Client: The target is a 3-hydroxylacyl-ACP dehydratase from Myxococcota, possibly one domain of it: MSEAPPVDAGPPWPPVAELVPHEPPMLLIEAVLDWSPERARISATVRPGSPFVHEGRLEASYCLEYMAQAIAAARGLQVRLSGEPPSMGVLLGSRELRLEVESLAVGDALELVVERVYVEGKLGSYACETWRAGQRVASATINVMSASAEDLAGGEGAQSS

The starting design is an 83-residue minibinder: MRVKFLFIFMKLKKKKKRLQNTLHFFEHDDGSKEIKVGSYAEGFSEEELEEIAKEIEEIAREIEPNAEVYAEDGKIYARVKRR

A model of the two together, with the target as the first chain:
């Protein structure tokens, strides 16, 4: 009865608060719905107390933040399951953020789908989508690079500039 | 909309003071640049937030040299000034 369940890739997955550094009200994602090393589905709801909501609406460009937190959760779960030391991710950017709507409403239930499509060294690339009521409302390719606290602090005053 | 972006998340927590900020840096296809900010701050005076905004501005300028970051009404804001 008391044997620990395998931690590998199966529910129940840890709370997202344990997987990312964000805290309410900046923590936007709610639960891991499905996860593998290459793909995750993460739930969220547009909340009235969110710092990104104005007059009951969320500008659709802020779906980028939801998708970024979903990547962080997916990577945080990978790190937890692998036993590797934590690393900091630094999002580097994407050429394409596509929005199908101008805004979303408070109360909208969202599903974030993030899929790792490329990895080389510290660099990862994720195909990301935000879904509402079975329809995609946003998508982006988001590049992430792993970084340590020393990498971030040491970048100031580097020789190259 | 097609944009390039970068994301910075910063958190400070001590006693009765909490700060979380995210900055999203956008460069549109026409070359225009924009910074969008999510900000939560609790327990800081306006003067303290102004000092924090200056520190954030220094970091932001490593990414976007024309970044301006400022405090107003208990929140952190950012914008890009064209030269």
């Amino acid at each position: 009865m008391s044997e620990a369940p395998p931690v590998d890739a199966g529910p129940p997955w840890p709370p997202v608060a344990e997987l990312v550094p964000h805290e309410p009200p900046m923590l936007l994602i709610e639960a891991v719905l499905d996860w593998s090393p290459e793909r995750a589905r993460i739930s969220a709801t547009v909340r009235p107390g969110s710092p990104f909501v104005h007059e009951g609406r969320l500008e659709a460009s802020y779906c980028l933040e939801y998708m970024a937190q979903a990547i962080a959760a997916a990577r945080g779960l990978q790190v937890r399951l692998s036993g590797e030391p934590p690393s900091m991710g630094v999002l580097l950017g994407s050429r394409e953020l596509r929005l199908e709507v101008e805004s979303l409403a408070v109360g909208d239930a969202l599903e974030l789908v993030v899929e790792r499509v490329y990895v080389e060294g510290k660099l990862g690339s994720y195909a990301c989508e935000t879904w509402r009521a079975g329809q995609r409302v946003a998508s982006a390719t988001i590049n992430v690079m792993s970084a340590s606290a020393e990498d971030l602090a040491g970048g100031e005053g580097a020789q190259s500039s | 909309m097609r944009v390039k972006f970068l994301f910075i998340f910063m958190k400070l927590k001590k006693k009765k003071k909490r700060l979380q900020n995210t900055l999203h840096f956008f460069e549109h296809d026409d070359g225009s640049k924009e910074i969008k900010v999510g900000s939560y701050a609790e327990g800081f005076s306006e003067e303290e937030l102004e000092e924090i905004a200056k520190e954030i501005e220094e970091i932001a300028r490593e990414i976007e040299p024309n970044a301006e970051v400022y405090a107003e009404d208990g929140k952190i804001y950012a914008r890009v000034k064209r030269r």

Where do they meet?

Consultant: Three binder strands cover the target's P21–M26 loop, a helical stretch including Y62, L64 and E65, and a strand and loop spanning L91–L97. Every structure and binding outcome here is computed, not measured.

Client: In the first trial, which way does F7Y/Q20I push binding?

Consultant: Downward, by prediction. Binder F7, on the first strand, rests against target E65, while Q20, on the second, contacts target E23 and M26 and hydrogen-bonds to E23's backbone. Isoleucine's side chain cannot make that bond, which may matter, but the variant has no reliable pose.

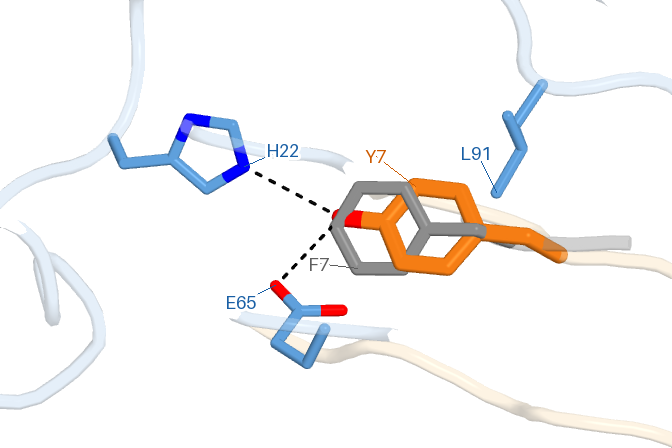
F7Y near target H22, E65 and L91, with the old side chain gray, the new one orange and target residues blue. Throughout, dashed lines are the polar contacts of just the one model drawn; the text goes by what most predictions agree on, which may be fewer bonds.

Client: Is F9H/Q20R an upgrade?

Consultant: No, a large predicted downgrade. Binder F9 lies against target P21 and H22. Histidine is more polar, and arginine is longer than glutamine. Either could disturb the fit against this loop, though the placement is too uncertain to tell.

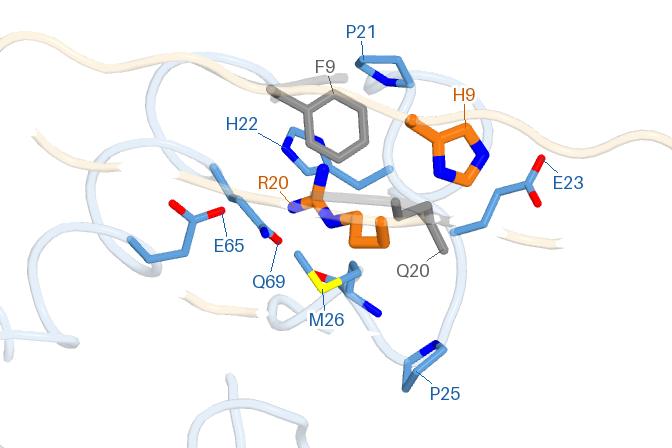
F9H/Q20R overlaid on the earlier pose, near target P21, H22, E23 and M26.

Client: Does R18N/Q20N reduce the hold on the target?

Consultant: Yes, the modelled hold weakens. Binder R18 hydrogen-bonds to target P24's backbone, as Q20 does to E23's. The shorter asparagines may fall short, although no dependable pose confirms it.

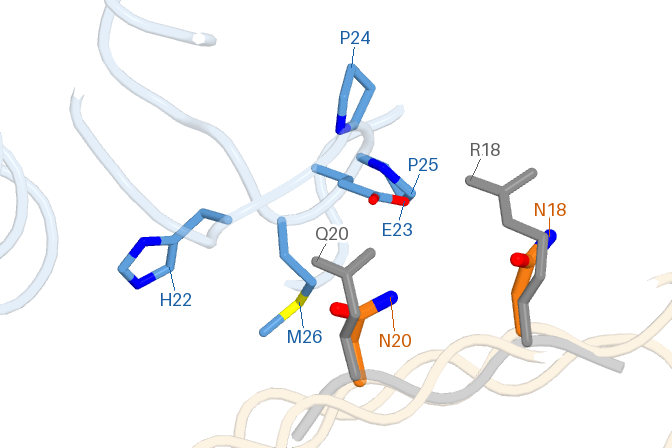
R18N/Q20N overlaid on the earlier pose, near target E23, P24 and M26.

Client: Would Q20H/N21D help or hurt?

Consultant: Hurt, the predictions say, and docking is again uncertain. Binder N21 only grazes target M26, so I suspect the replacement of Q20's flexible amide with a ring.

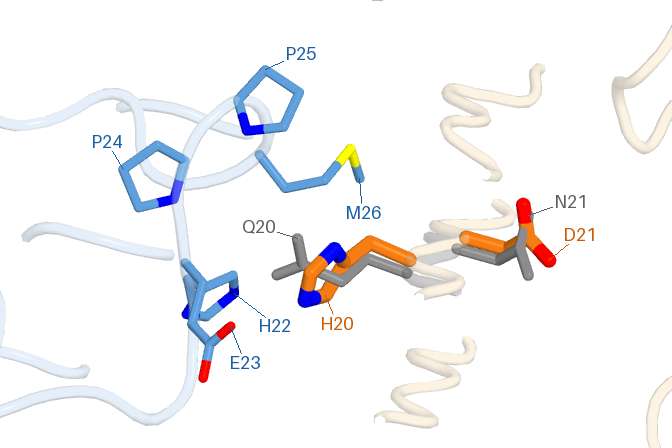
Q20H/N21D overlaid on the earlier pose, near target E23 and M26.

Client: Your verdict on K4R/V37M: tighter, looser or the same?

Consultant: About the same, as computed. Binder position 4 stays marginal, brushing target L92 instead of S94, and position 37 skims Y62 either way. Binder V3 and L6 gain contact with target L64 while F5 loses it. The starting design remains the incumbent.

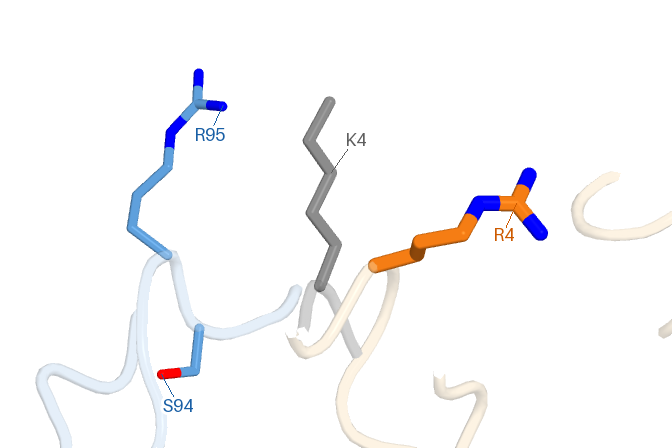
K4R near target S94 and R95.

Client: Should I expect F7Y/G38A to boost binding?

Consultant: No, expect little change. Binder Y7 hydrogen-bonds to target H22 and E65, and A38's methyl meets P51 and F52, which glycine hardly reaches. Binder T22 loses target M26, however, and neither mutation is kept. Since this variant accommodates Y7, Q20I looks the likelier problem in the first trial.

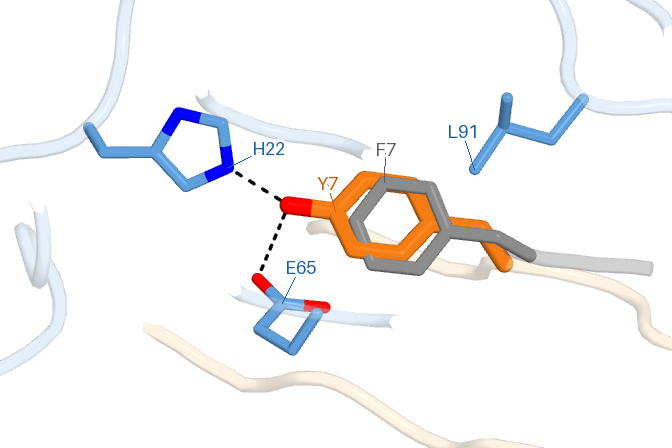
F7Y near target H22, E65 and L91.

Client: Which way does R2E/F7I move binding?

Consultant: Upward in the predictions, making this the incumbent. Binder position 7 trades target E65 for L64, and a branched hydrocarbon plausibly suits that leucine. Position 2, in a loop, only grazes target R95 before and after, but its new negative charge could contribute too.

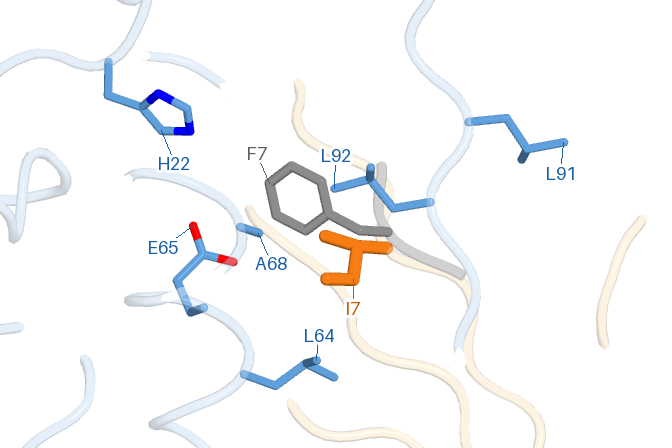
F7I near target L64, E65 and L91.

Client: Is K11N/G38A an upgrade on that?

Consultant: No, a predicted downgrade. Binder K11 forms a salt bridge with target E23 and a hydrogen bond to P21's backbone; short, neutral asparagine keeps neither. Binder R18 also loses its bond to target P24. A38 gains contacts and appeared earlier in a neutral pair, so K11N is the likelier cause.

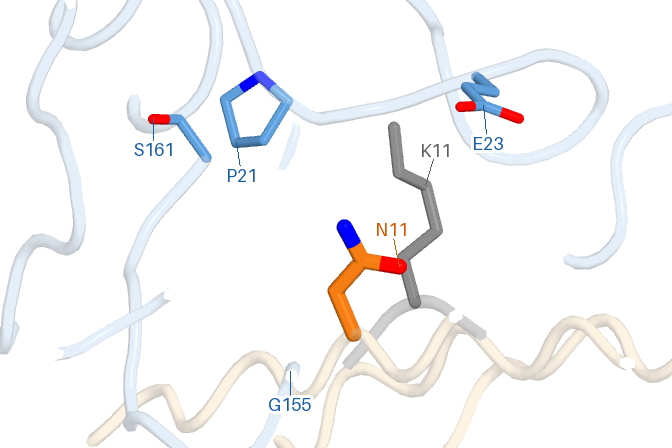
K11N near target P21 and E23.

Client: Does Q20N/F26V reduce the hold?

Consultant: Yes, the predicted hold drops sharply, with no credible pose. Both side chains shrink, so binder position 20 may no longer reach target E23, nor position 26 target L64.

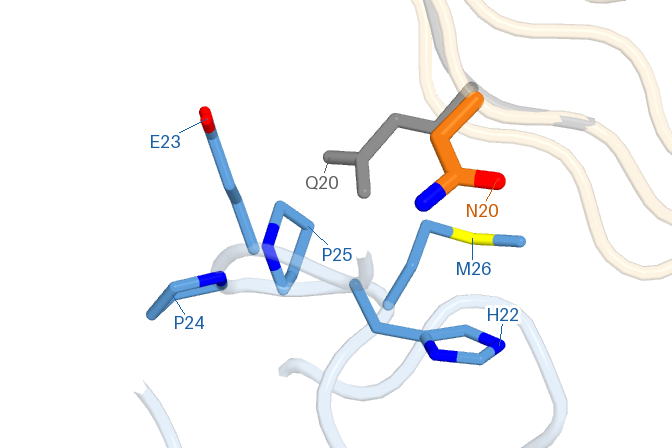
Q20N overlaid on the earlier pose, near target E23 and M26.

Client: Would Q20R/H24W help or hurt?

Consultant: Hurt badly, according to the modelling. Binder H24 sits against target Y62 and hydrogen-bonds to E65. Tryptophan may be too bulky there, but Q20R also featured in an earlier large drop, and the pose is too doubtful to separate them.

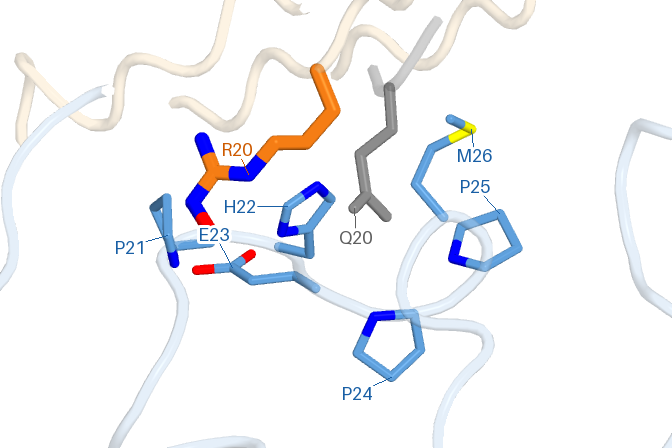
Q20R near target H22, E23 and M26.

Client: Tighter, looser or the same with Q20E/V37T?

Consultant: Much tighter by prediction, so it becomes the incumbent. Binder E20 has glutamine's length, retains the contacts with target E23 and M26, and adds H22. T37 keeps V37's backbone hydrogen bond to target Y62, while binder R18 and F26 gain contact with target E23 and S61, respectively. The size of the gain is unexplained, especially with E20 near E23's like charge, and neither mutation can claim it alone.

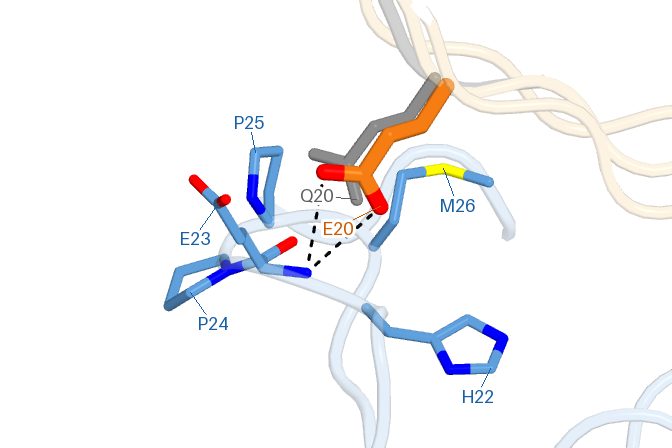
Q20E near target H22, E23 and M26.

Client: Should I expect a boost from F5Y/I7V?

Consultant: No, expect a steep decline. Binder F5 nestles among target L64, G93, S94, L97, A140 and I142. Tyrosine adds hydrogen bonds to S94 and T141's backbone but loses G93, A140 and I142. The smaller V7 keeps target L91 yet loses L64, and binder T22 loses its bond to target E65. Reduced nonpolar contact may be the cost.

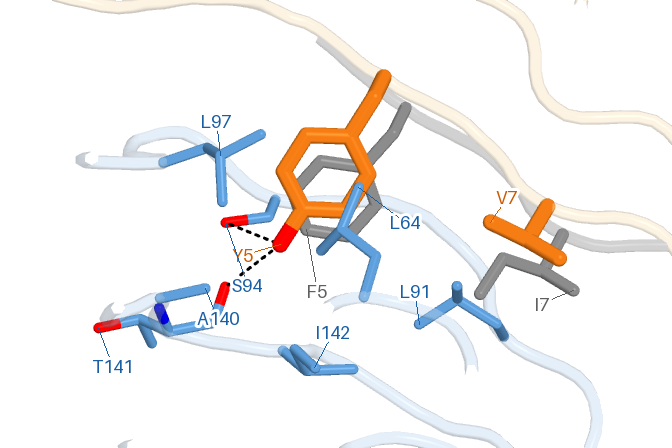
F5Y/I7V near target L64, L91, S94, T141 and I142.

Client: Where does E20D/G38S push binding?

Consultant: Far downward in the modelling, with no trustworthy pose. Aspartate keeps binder E20's charge but shortens its reach toward target E23 and M26. Serine also adds a hydroxyl near target P51 and F52, so either could be responsible.

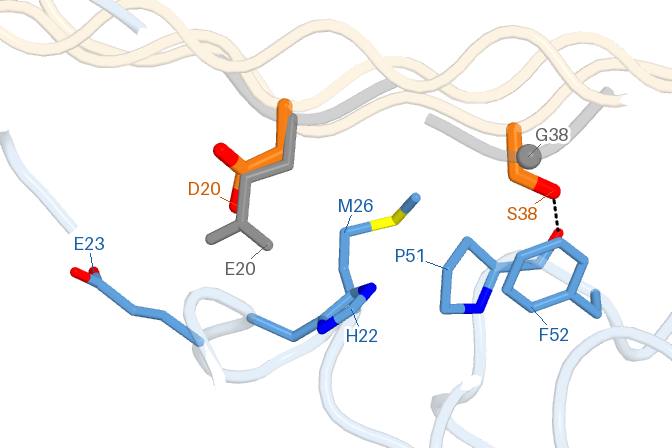
E20D/G38S near target E23, M26, P51 and F52.

Client: Is F5Y/F9Y an upgrade?

Consultant: No, more of a predicted sidegrade, and it is not kept. Binder Y9 retains target P21 and H22. Y5 again loses G93, A140 and I142, this time at no evident cost, which points toward I7V, or its combination with F5Y, in the earlier decline.

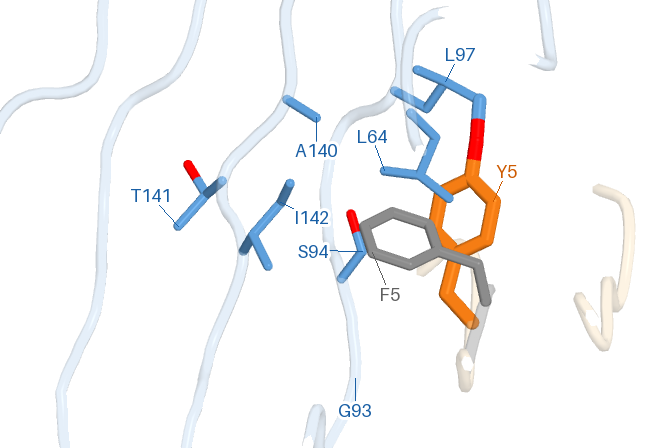
F5Y near target L64, G93, A140 and I142.

Client: Does K4D/N21A reduce the hold?

Consultant: No, the computed hold becomes firmer, and both mutations carry forward. Binder D4 brushes target R95 as well as S94, so swapping a positive charge for a negative one may help. Position 21 still only skims target M26, and binder F26 loses target S61. The contacts alone don't explain the gain.

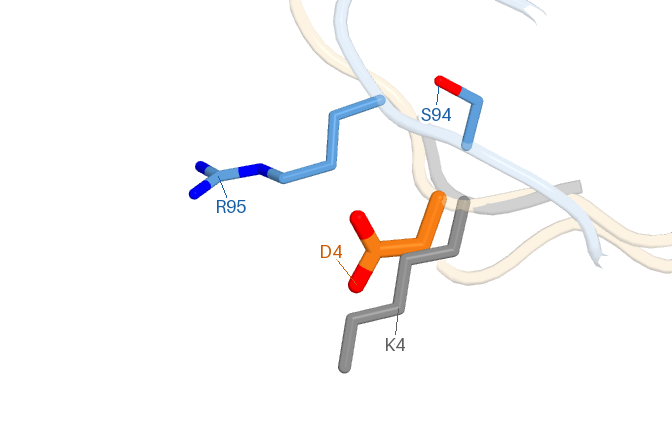
K4D near target S94 and R95.

Client: Which design is best overall?

Consultant: That one, carrying R2E/K4D/F7I/Q20E/N21A/V37T, with a confidently modelled interface and far better predicted binding than the start: MEVDFLIIFMKLKKKKKRLEATLHFFEHDDGSKEIKTGSYAEGFSEEELEEIAKEIEEIAREIEPNAEVYAEDGKIYARVKRR

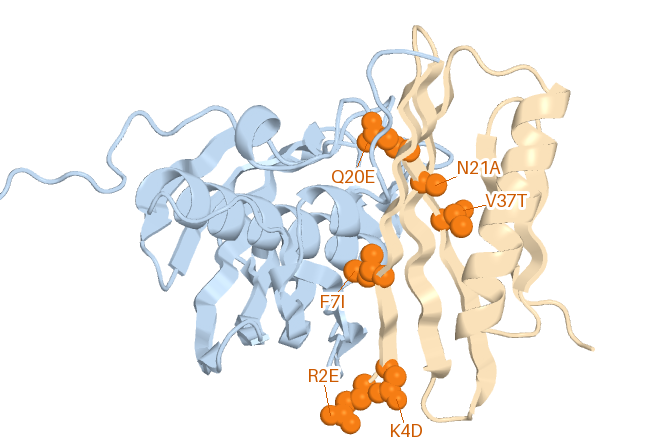
The final complex, with the target pale blue, the binder pale orange and side chains differing from the start as orange spheres.

Client: So what does this target want from a binder?

Consultant: The predictions favor nonpolar side chains around target L64: binder F5, I7 and F26. At target P21–M26, they favor an aromatic at binder position 9, long positive side chains at 11, 13 and 18 around E23, and glutamate or glutamine at 20, where length seems important. Binder T22 and H24 supply hydrogen bonds to target E65, while K36 pairs with target E59 and Y40 covers P25 and M26, though T22, K13, K36 and Y40 are never varied. Acidic residues at binder positions 2 and 4, near target R95, accompany gains.

They argue against other replacements tried at 20, shrinking K11, R18, I7 or F26, and introducing H9, W24 or S38. Every trial pairs mutations, so each of these preferences is an inference.